Scientist: The target is large ribosomal subunit protein uL29 from Armatimonadota: MADKKTRTRLNELHGMGDADLDAAAAAARKAIYQFHKDRLSKPQENVKVVKNSRKEIARVLTIRRQRQIAAQETQS

The starting antibody Fv, numbered sequentially along each chain, is: VH: QVQLLQGGAGLLKPSETLSLTCAVYGGSASNIYVSWIRQPPGKGLEWIGEISGSGSTNYNPSLESRISISVDTSKNQVFLRVRFVTAADTAVYFCSGYNNRRSRYAGFDIWGQGTMVTVSS VL: DIVMTQSPLSLPVTPGEPASISCRSSQSLVVAEGVSYLVWYLQKPGQAPHLLIYLVSNRASGVPGRFSGSGSGTDFTLKISRVEVEDVGVYYCMQTVRLPLTFGQGTKLEIK

Modelled complex:
């Protein structure tokens, strides 16, 4: 069975405008920063946060690129 | 909560220019992407074109030579013009759209009430 | 242009029974794994259309849980688990993959 959580989030991102996509990527970058900061003072950590945050950033960048390509094609 | 209110009903003669307004309430037109959609009596929906809050437009190629869509952010209004109308342009015209927190790909969650336009034969 | 084809075009139903509406596209609407750009609207008599379902299966705000959407690629389905009288109207699918945006012909749901 496909990962429902992953598919649901990807659907949510595809519905977002560019500003909300950028905010999602920024929040994911902040989560990675906070994870590394906390690891220096707290030995117990959830490593899935970094993996999931990197996935989030990659998805946002891919969607933004898709939209940029689509906008170029309509302006030709 | 954003609302779109459309102006007037119209009776036009062939070759005249159709001009419609779509007023934005509860938000700024600069933050709304607006599409025009029309529906001939008893028939389905046809997407006419769209405009972003910054004024960027895309038009249905079938109508592109005759239409223009514009936004006046100081009046908080979006306009549709259709030149050289014929009886085939008789339809209810809707302005519709979404705010900048959504994308076009998720469809239109804001709709005006519709404006009936009749082009006499 | 992507052609959207709905069936049936007329759908008489008895209240309390399920209903199912099919929408097919002339080209794939897939833009990523598990993501297709397909939207459903309901136009009640005398009203503007309103958004029911976006991105195949997401209910818009205020849409009752008896509505569900499914499908992928070129074949999509809107289901109503138990039809109510207020569900009367014309249902339209719309693709958002490429311009011009295009709608199906509509499916008129009526109470028999």
């Amino acid at each position: 069975m496909a990962d429902k959580k992953t598919r649901t989030r990807l659907n949510e991102l595809h519905g977002m405008g560019d500003a909300d996509l950028d905010a999602a990527a920024a929040a994911a970058r902040k989560a990675i920063y906070q994870f590394h900061k906390d690891r220096l003072s707290k030995p117990q950590e959830n490593v899935k946060v970094v993996k999931n945050s990197r996935k989030e950033i990659a998805r946002v960048l891919t969607i933004r690129r898709q939209r940029q390509i689509a906008a170029q094609e309509t302006q030709s | 909560q954003v609302q779109l209110l459309q102006g007037g009903a119209g009776l036009l003669k062939p070759s005249e220019t159709l001009s419609l307004t779509c007023a934005v309430y509860g938000g700024s037109a600069s933050n709304i992407y607006v599409s025009w959609i029309r529906q001939p009596p008893g028939k389905g929906l046809e997407w006419i074109g769209e405009i972003s809050g910054s004024g960027s437009t895309n038009y249905n190629p079938s109508l592109e030579s005759r239409i223009s869509i514009s936004v006046d952010t100081s009046k908080n209004q979006v306009f549709l013009r259709v030149r050289f109308v014929t009886a085939a342009d008789t339809a209810v015209y809707f302005c519709s759209g979404y705010n900048n927190r959504r994308s076009r790909y998720a469809g239109f969650d804001i709709w005006g009430q519709g404006t009936m336009v009749t082009v006499s034969s | 242009d992507i052609v959207m084809t709905q069936s049936p075009l007329s759908l008489p139903v008895t209240p309390g029974e399920p209903a199912s509406i099919s929408c097919r596209s002339s080209q794939s609407l897939v833009v990523a794994e598990g993501v297709s750009y397909l939207v459903w609207y309901l136009q009640k008599p005398g009203q503007a259309p309103h958004l029911l379902i976006y991105l195949v299966s997401n209910r818009a705000s205020g849409v009752p849980g008896r509505f569900s959407g499914s499908g992928s690629g070129t074949d999509f389905t809107l289901k109503i688990s138990r039809v109510e009288v207020e569900d009367v109207g014309v249902y339209y699918c719309m693709q958002t993959v490429r311009l011009p945006l295009t709608f199906g012909q509509g499916t008129k749901l009526e109470i028999k």

Colleague: All structures and binding changes here are computed predictions, not measurements.

Scientist: Does swapping VH Arg101 to Trp and VH Ala106 to Met impair binding?

Colleague: Yes, predicted binding is severely impaired. Arg101, in CDR-H3, packs against target Asp20, forms a salt bridge with it, and hydrogen-bonds backbone to backbone with target Gly17. Ala106 only grazes target Gly15. The variant has no reliable pose, possibly because Trp cannot pair with an acid.

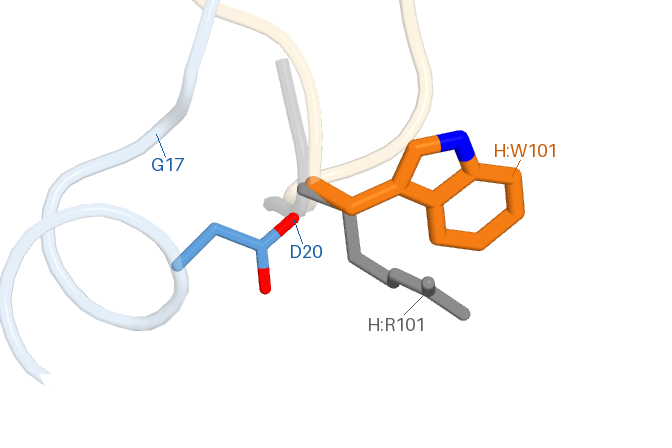
VH Arg101 to Trp near target Gly17 and Asp20, with the old side chain gray, the new orange and target residues blue. Dashes in these pictures mark polar contacts in a single prediction; the text goes by what most predictions agree on, which may be fewer bonds.

Scientist: Up, down or flat: VH Val34 to Trp with VL Val31 to Ala?

Colleague: Flat, as predicted. Neither residue at VH 34 steadily touches the target. VL 31 loses its backbone hydrogen bond to target Gln66, but new contacts elsewhere may compensate, including VH Ser103 bonding to target Arg67. The starting design remains the current lead.

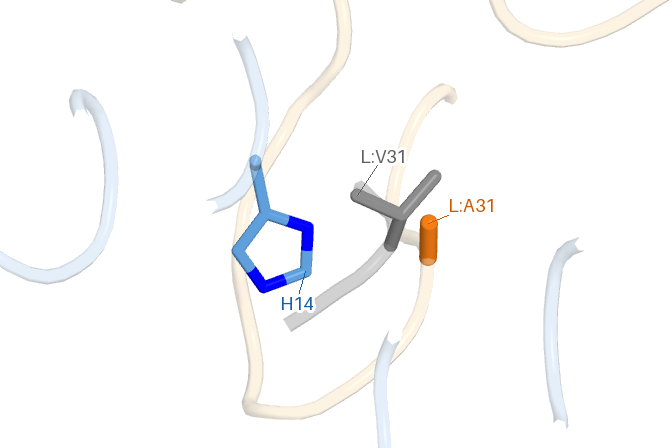
VL Val31 to Ala, with target His14.

Scientist: Say we engineer in VH Arg101 to Pro and VL Tyr37 to Arg. Gain, loss or no real change?

Colleague: A large predicted loss, with no trustworthy pose. Tyr37, in CDR-L1, packs on target His14 and hydrogen-bonds to it. Arg lacks that ring, while Pro lacks both charge and a backbone NH, so either swap could be responsible.

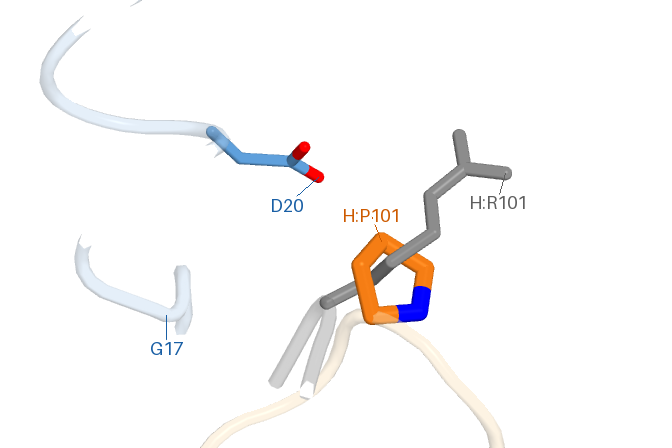
VH Arg101 to Pro, laid onto the earlier pose, with target Gly17 and Asp20.

Scientist: Describe the affinity change from VL Leu55 to Phe and VL Asn58 to Val.

Colleague: Predicted affinity rises. In CDR-L2, Leu55 packs on target Asn11 and His14, and Phe extends that to Gly15. Val58 replaces a hydrogen bond to Asn11 with packing. A flat ring plausibly suits the helix surface exposed by glycine, though the swaps share the credit. This becomes the current lead.

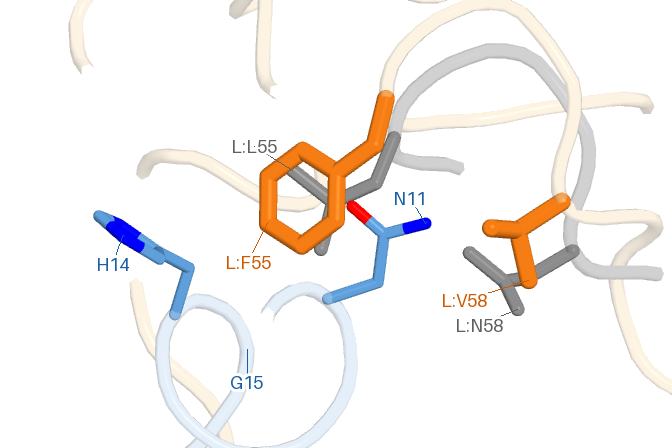
VL Leu55 to Phe and Asn58 to Val, with target Asn11, His14 and Gly15.

Scientist: Do VH Arg102 to Thr and VH Ser103 to Arg weaken binding?

Colleague: Yes, predicted binding drops sharply, and the pose is uncertain. Arg102 only brushes target Gly15, Met16 and Gly17, but Ser103 hydrogen-bonds to the backbone of target His14 and Gly15. Such a close approach may leave no room for Arg.

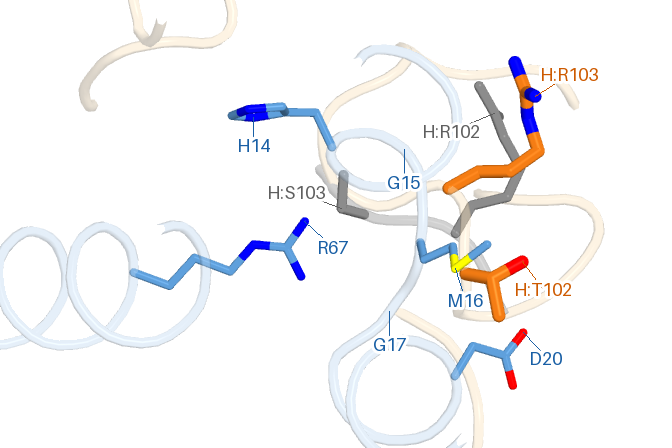
VH Ser103 to Arg and Arg102 to Thr, laid onto the earlier pose, with target His14 through Gly17, Asp20 and Arg67.

Scientist: Which way does binding go with VH Asn100 to Leu and VH Arg101 to Asn?

Colleague: Down, by prediction. Either residue at 100 just skims target Gly17. Asn101 keeps the backbone bond to Gly17 but loses the packing and salt bridge with Asp20, which suggests the arginine side chain itself matters.

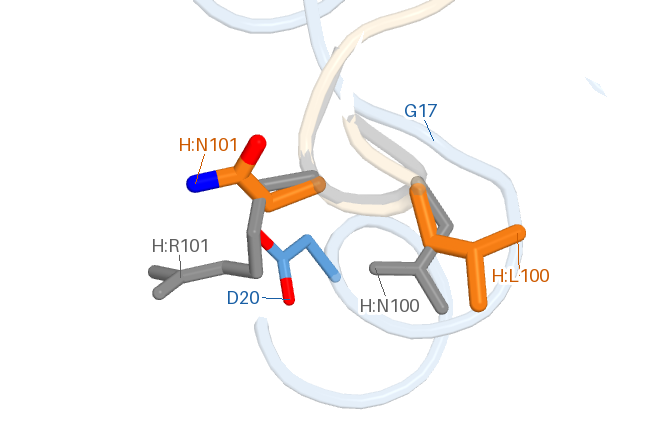
VH Arg101 to Asn and Asn100 to Leu, with target Gly17 and Asp20.

Scientist: Suppose we make VH Arg102 to Tyr and VL Phe55 to Gln. Gain, loss or neither?

Colleague: A heavy predicted loss, without a dependable pose. Gln removes the ring lying against target Asn11, His14 and Gly15. That may be the cause, but Tyr102 could also disturb CDR-H3.

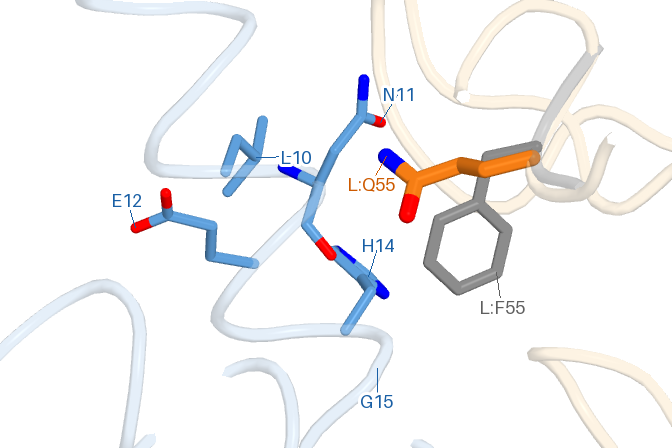
VL Phe55 to Gln, laid onto the earlier pose, with target Leu10, Asn11, Glu12, His14 and Gly15.

Scientist: What happens to affinity with VH Asn100 to Asp and VH Arg101 to Tyr?

Colleague: Predicted affinity falls steeply, and no convincing pose emerges. Together the swaps remove the positive partner of target Asp20 and add a negative charge next door, probably a poor match for that acid.

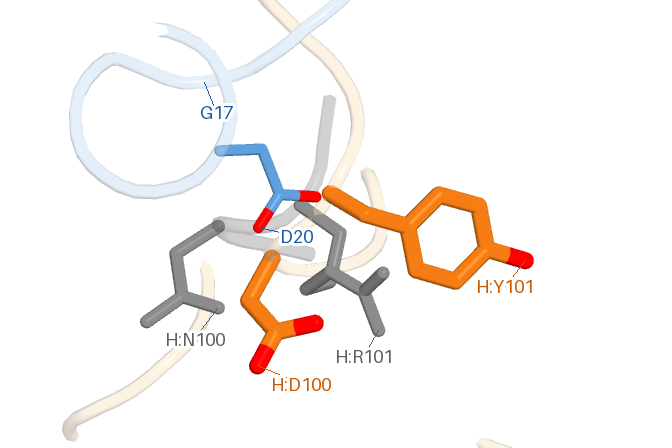
VH Arg101 to Tyr and Asn100 to Asp, laid onto the earlier pose, with target Gly17 and Asp20.

Scientist: Is binding impaired by VH Ser103 to Phe with VL Val35 to Glu?

Colleague: Yes, severely in the prediction, which gives no settled pose. Phe puts bulk where serine nestles against the target backbone. Glu puts charge where Val35 packs on target Leu10 and His14. Either could be costly.

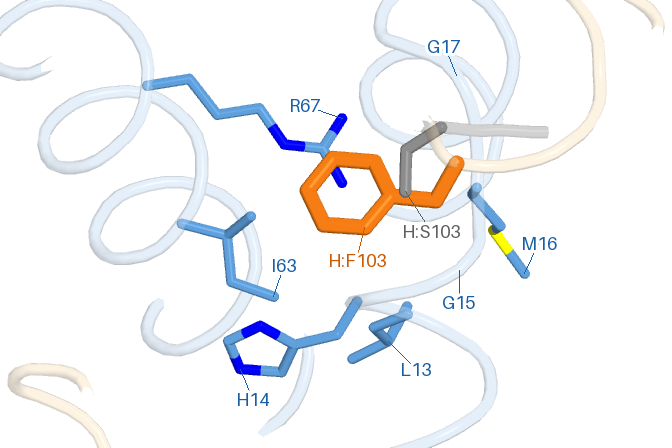
VH Ser103 to Phe, laid onto the earlier pose, with target Leu13 through Gly17, Ile63 and Arg67.

Scientist: Up, down or flat for VH Arg101 to Ser and VL Tyr37 to Leu?

Colleague: Predicted binding is far down, with no credible pose. Ser cannot form the salt bridge to target Asp20, and Leu cannot hydrogen-bond through its side chain to target His14, so two anchors probably go at once.

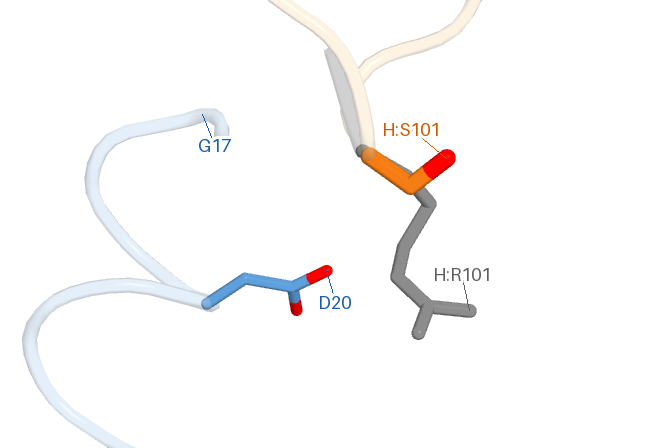
VH Arg101 to Ser, laid onto the earlier pose, with target Gly17 and Asp20.

Scientist: Say we introduce VH Arg101 to Lys and VL Phe55 to Trp. Gain, loss or no real change?

Colleague: A large predicted loss, and the binder cannot be placed with confidence, although charge and aromatic character are both preserved. Lys may not reproduce arginine's broad contact with target Asp20, or Trp may be too big beside target His14.

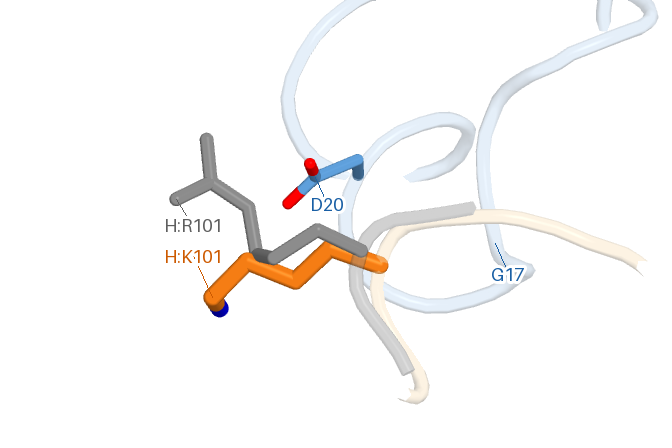
VH Arg101 to Lys, laid onto the earlier pose, with target Gly17 and Asp20.

Scientist: Describe the effect of VH Asn58 to Lys and VL Glu33 to Leu.

Colleague: Predicted affinity rises. VH 58, in CDR-H2, only grazes target Thr74 either way. In CDR-L1, Glu33 hardly reaches target Leu10, whereas Leu33 packs on Leu10, Arg59, Thr62 and Ile63. VL Ala32 gains a backbone bond to target His14 and packing on Gln66, while VL Val31 loses its bond to Gln66. Leucine filling a largely nonpolar patch between helices is the likeliest explanation, though it isn't tested alone. Both swaps join the current lead.

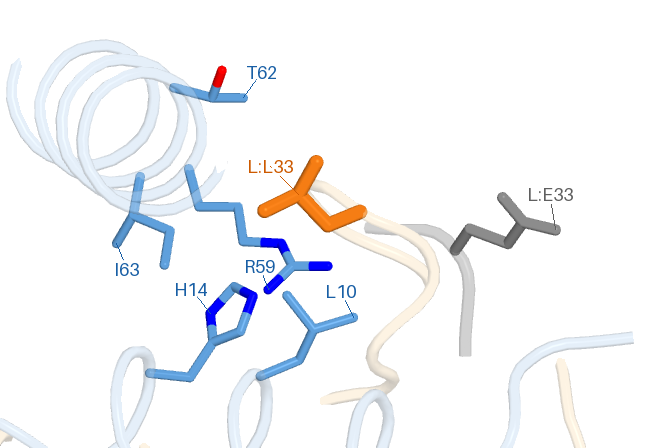
VL Glu33 to Leu, with the old binder laid onto the new pose, near target Leu10, His14, Arg59, Thr62 and Ile63.

Scientist: Do VH Asn100 to Ser and VL Ala32 to Pro impair binding?

Colleague: No, predicted binding is left intact. Ser100 skims target Gly17 as Asn does. Pro32 loses a backbone bond to target Gln66 but still packs there and keeps the bond to His14, which seems enough. The current lead stays.

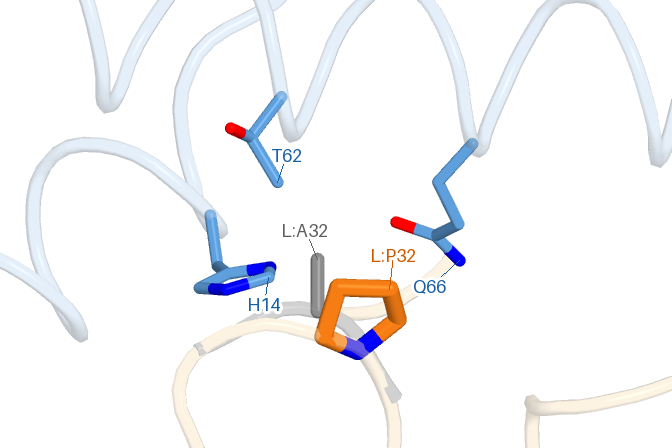
VL Ala32 to Pro, with target His14, Thr62 and Gln66.

Scientist: Up, down or flat with VL Phe55 to Leu and VL Val58 to Leu?

Colleague: Down, in the prediction. Leu55 still packs on target Asn11 and His14, but both it and VH Ser103 stop packing on Gly15. New hydrogen bonds to Asn11 and Leu58's contact with target Glu12 apparently don't compensate. That supports the value of covering Gly15, without isolating Phe55.

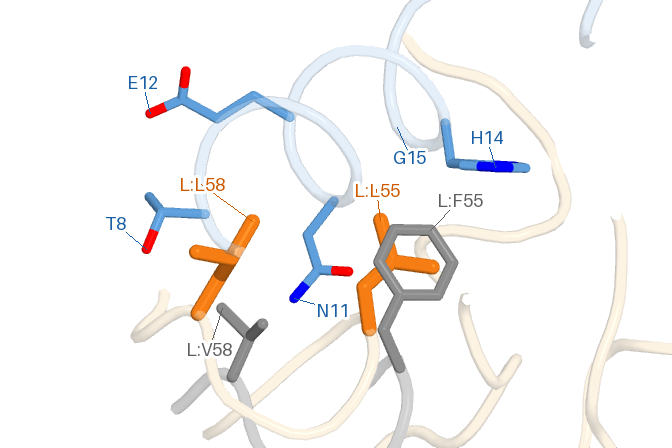
VL Phe55 to Leu and Val58 to Leu, with target Thr8, Asn11, Glu12, His14 and Gly15.

Scientist: Suppose we pair VL Ala32 to Pro with VL Val97 to Arg. Gain, loss or neither?

Colleague: No real predicted change. Pro32 again gives up the Gln66 bond, this time adding packing on target Thr62. Position 97, in CDR-L3, makes no lasting contact with either side chain.

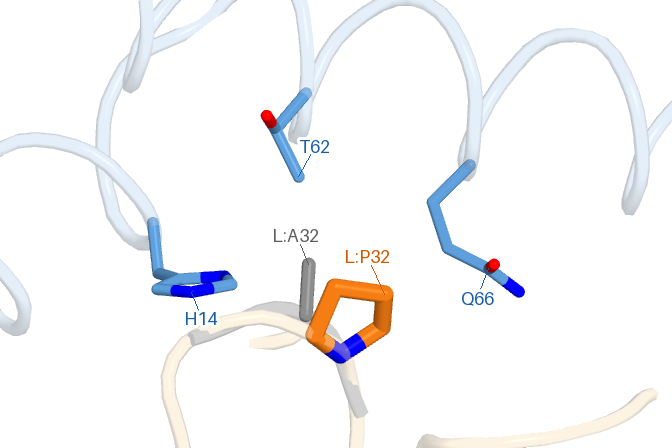
VL Ala32 to Pro, with target His14, Thr62 and Gln66.

Scientist: How does affinity respond to VH Asn100 to Ser with VL Val97 to Arg?

Colleague: Predicted affinity holds steady. Position 100 still only brushes target Gly17 and 97 stays out of contact, so there is seemingly little to gain or lose. The current lead is unchanged.

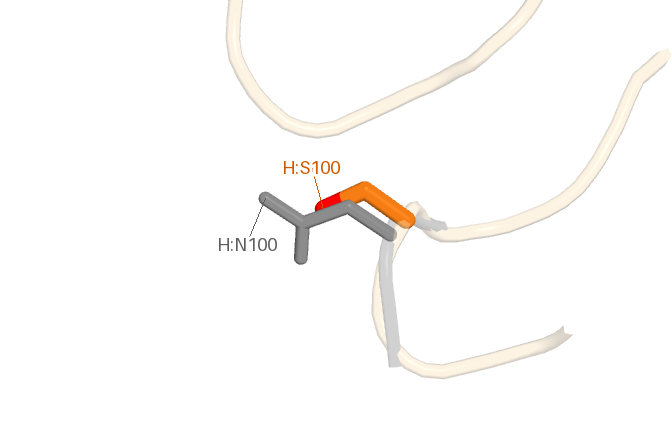
VH Asn100 to Ser, with no target residue close enough to draw.

Scientist: With VL Leu33 now in place, do VH Arg101 to Lys and VL Phe55 to Trp impair binding?

Colleague: Yes, predicted binding again falls sharply, with no reliable pose. The added CDR-L1 packing apparently cannot offset altering the contacts at target Asp20 and His14.

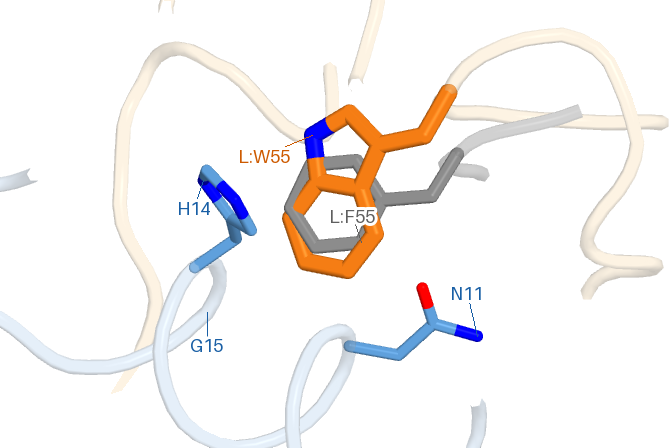
VL Phe55 to Trp, with target Asn11, His14 and Gly15.

Scientist: Which design is best overall?

Colleague: The current lead, carrying VH Asn58 to Lys, VL Glu33 to Leu, VL Leu55 to Phe and VL Asn58 to Val. Its predicted binding is far better than the start's, with moderate confidence in the interface: VH: QVQLLQGGAGLLKPSETLSLTCAVYGGSASNIYVSWIRQPPGKGLEWIGEISGSGSTKYNPSLESRISISVDTSKNQVFLRVRFVTAADTAVYFCSGYNNRRSRYAGFDIWGQGTMVTVSS VL: DIVMTQSPLSLPVTPGEPASISCRSSQSLVVALGVSYLVWYLQKPGQAPHLLIYFVSVRASGVPGRFSGSGSGTDFTLKISRVEVEDVGVYYCMQTVRLPLTFGQGTKLEIK

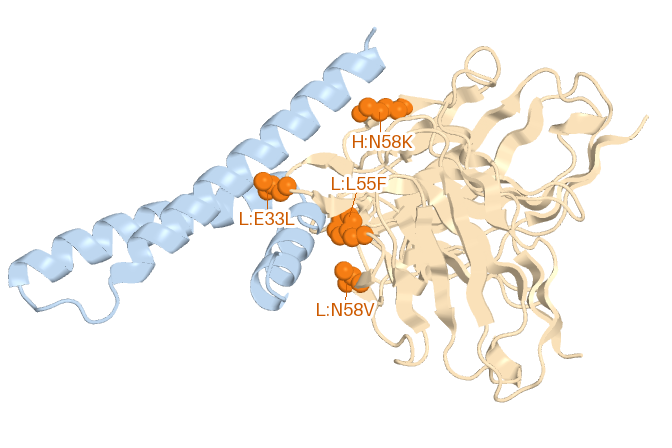
The whole final complex, target pale blue and binder pale orange, with side chains that differ from the start as orange spheres.

Scientist: So what does this target want from a binder?

Colleague: The predictions favor Arg at VH 101 against target Asp20, and a small hydrogen-bonding Ser at VH 103 against the His14 and Gly15 backbone. Around target His14, they favor VL Tyr37, Val35 and Phe55, with Val58 on Asn11. They also favor nonpolar Leu at VL 33 among target Leu10, Thr62 and Ile63.

At the other end, VH Tyr105 packs on target Arg67, VL Arg98 pairs with Glu73, and VL Leu99 packs on Thr74, though no trial tests them. VH Ser100, VL Pro32 and VL Arg97 appear tolerated.

The swaps all come in pairs, so individual blame is uncertain, but the predictions argue against replacing VH Arg101 or VL Tyr37, enlarging VH 103, charging VL 35, or trading VL Phe55 for Leu, Gln or Trp.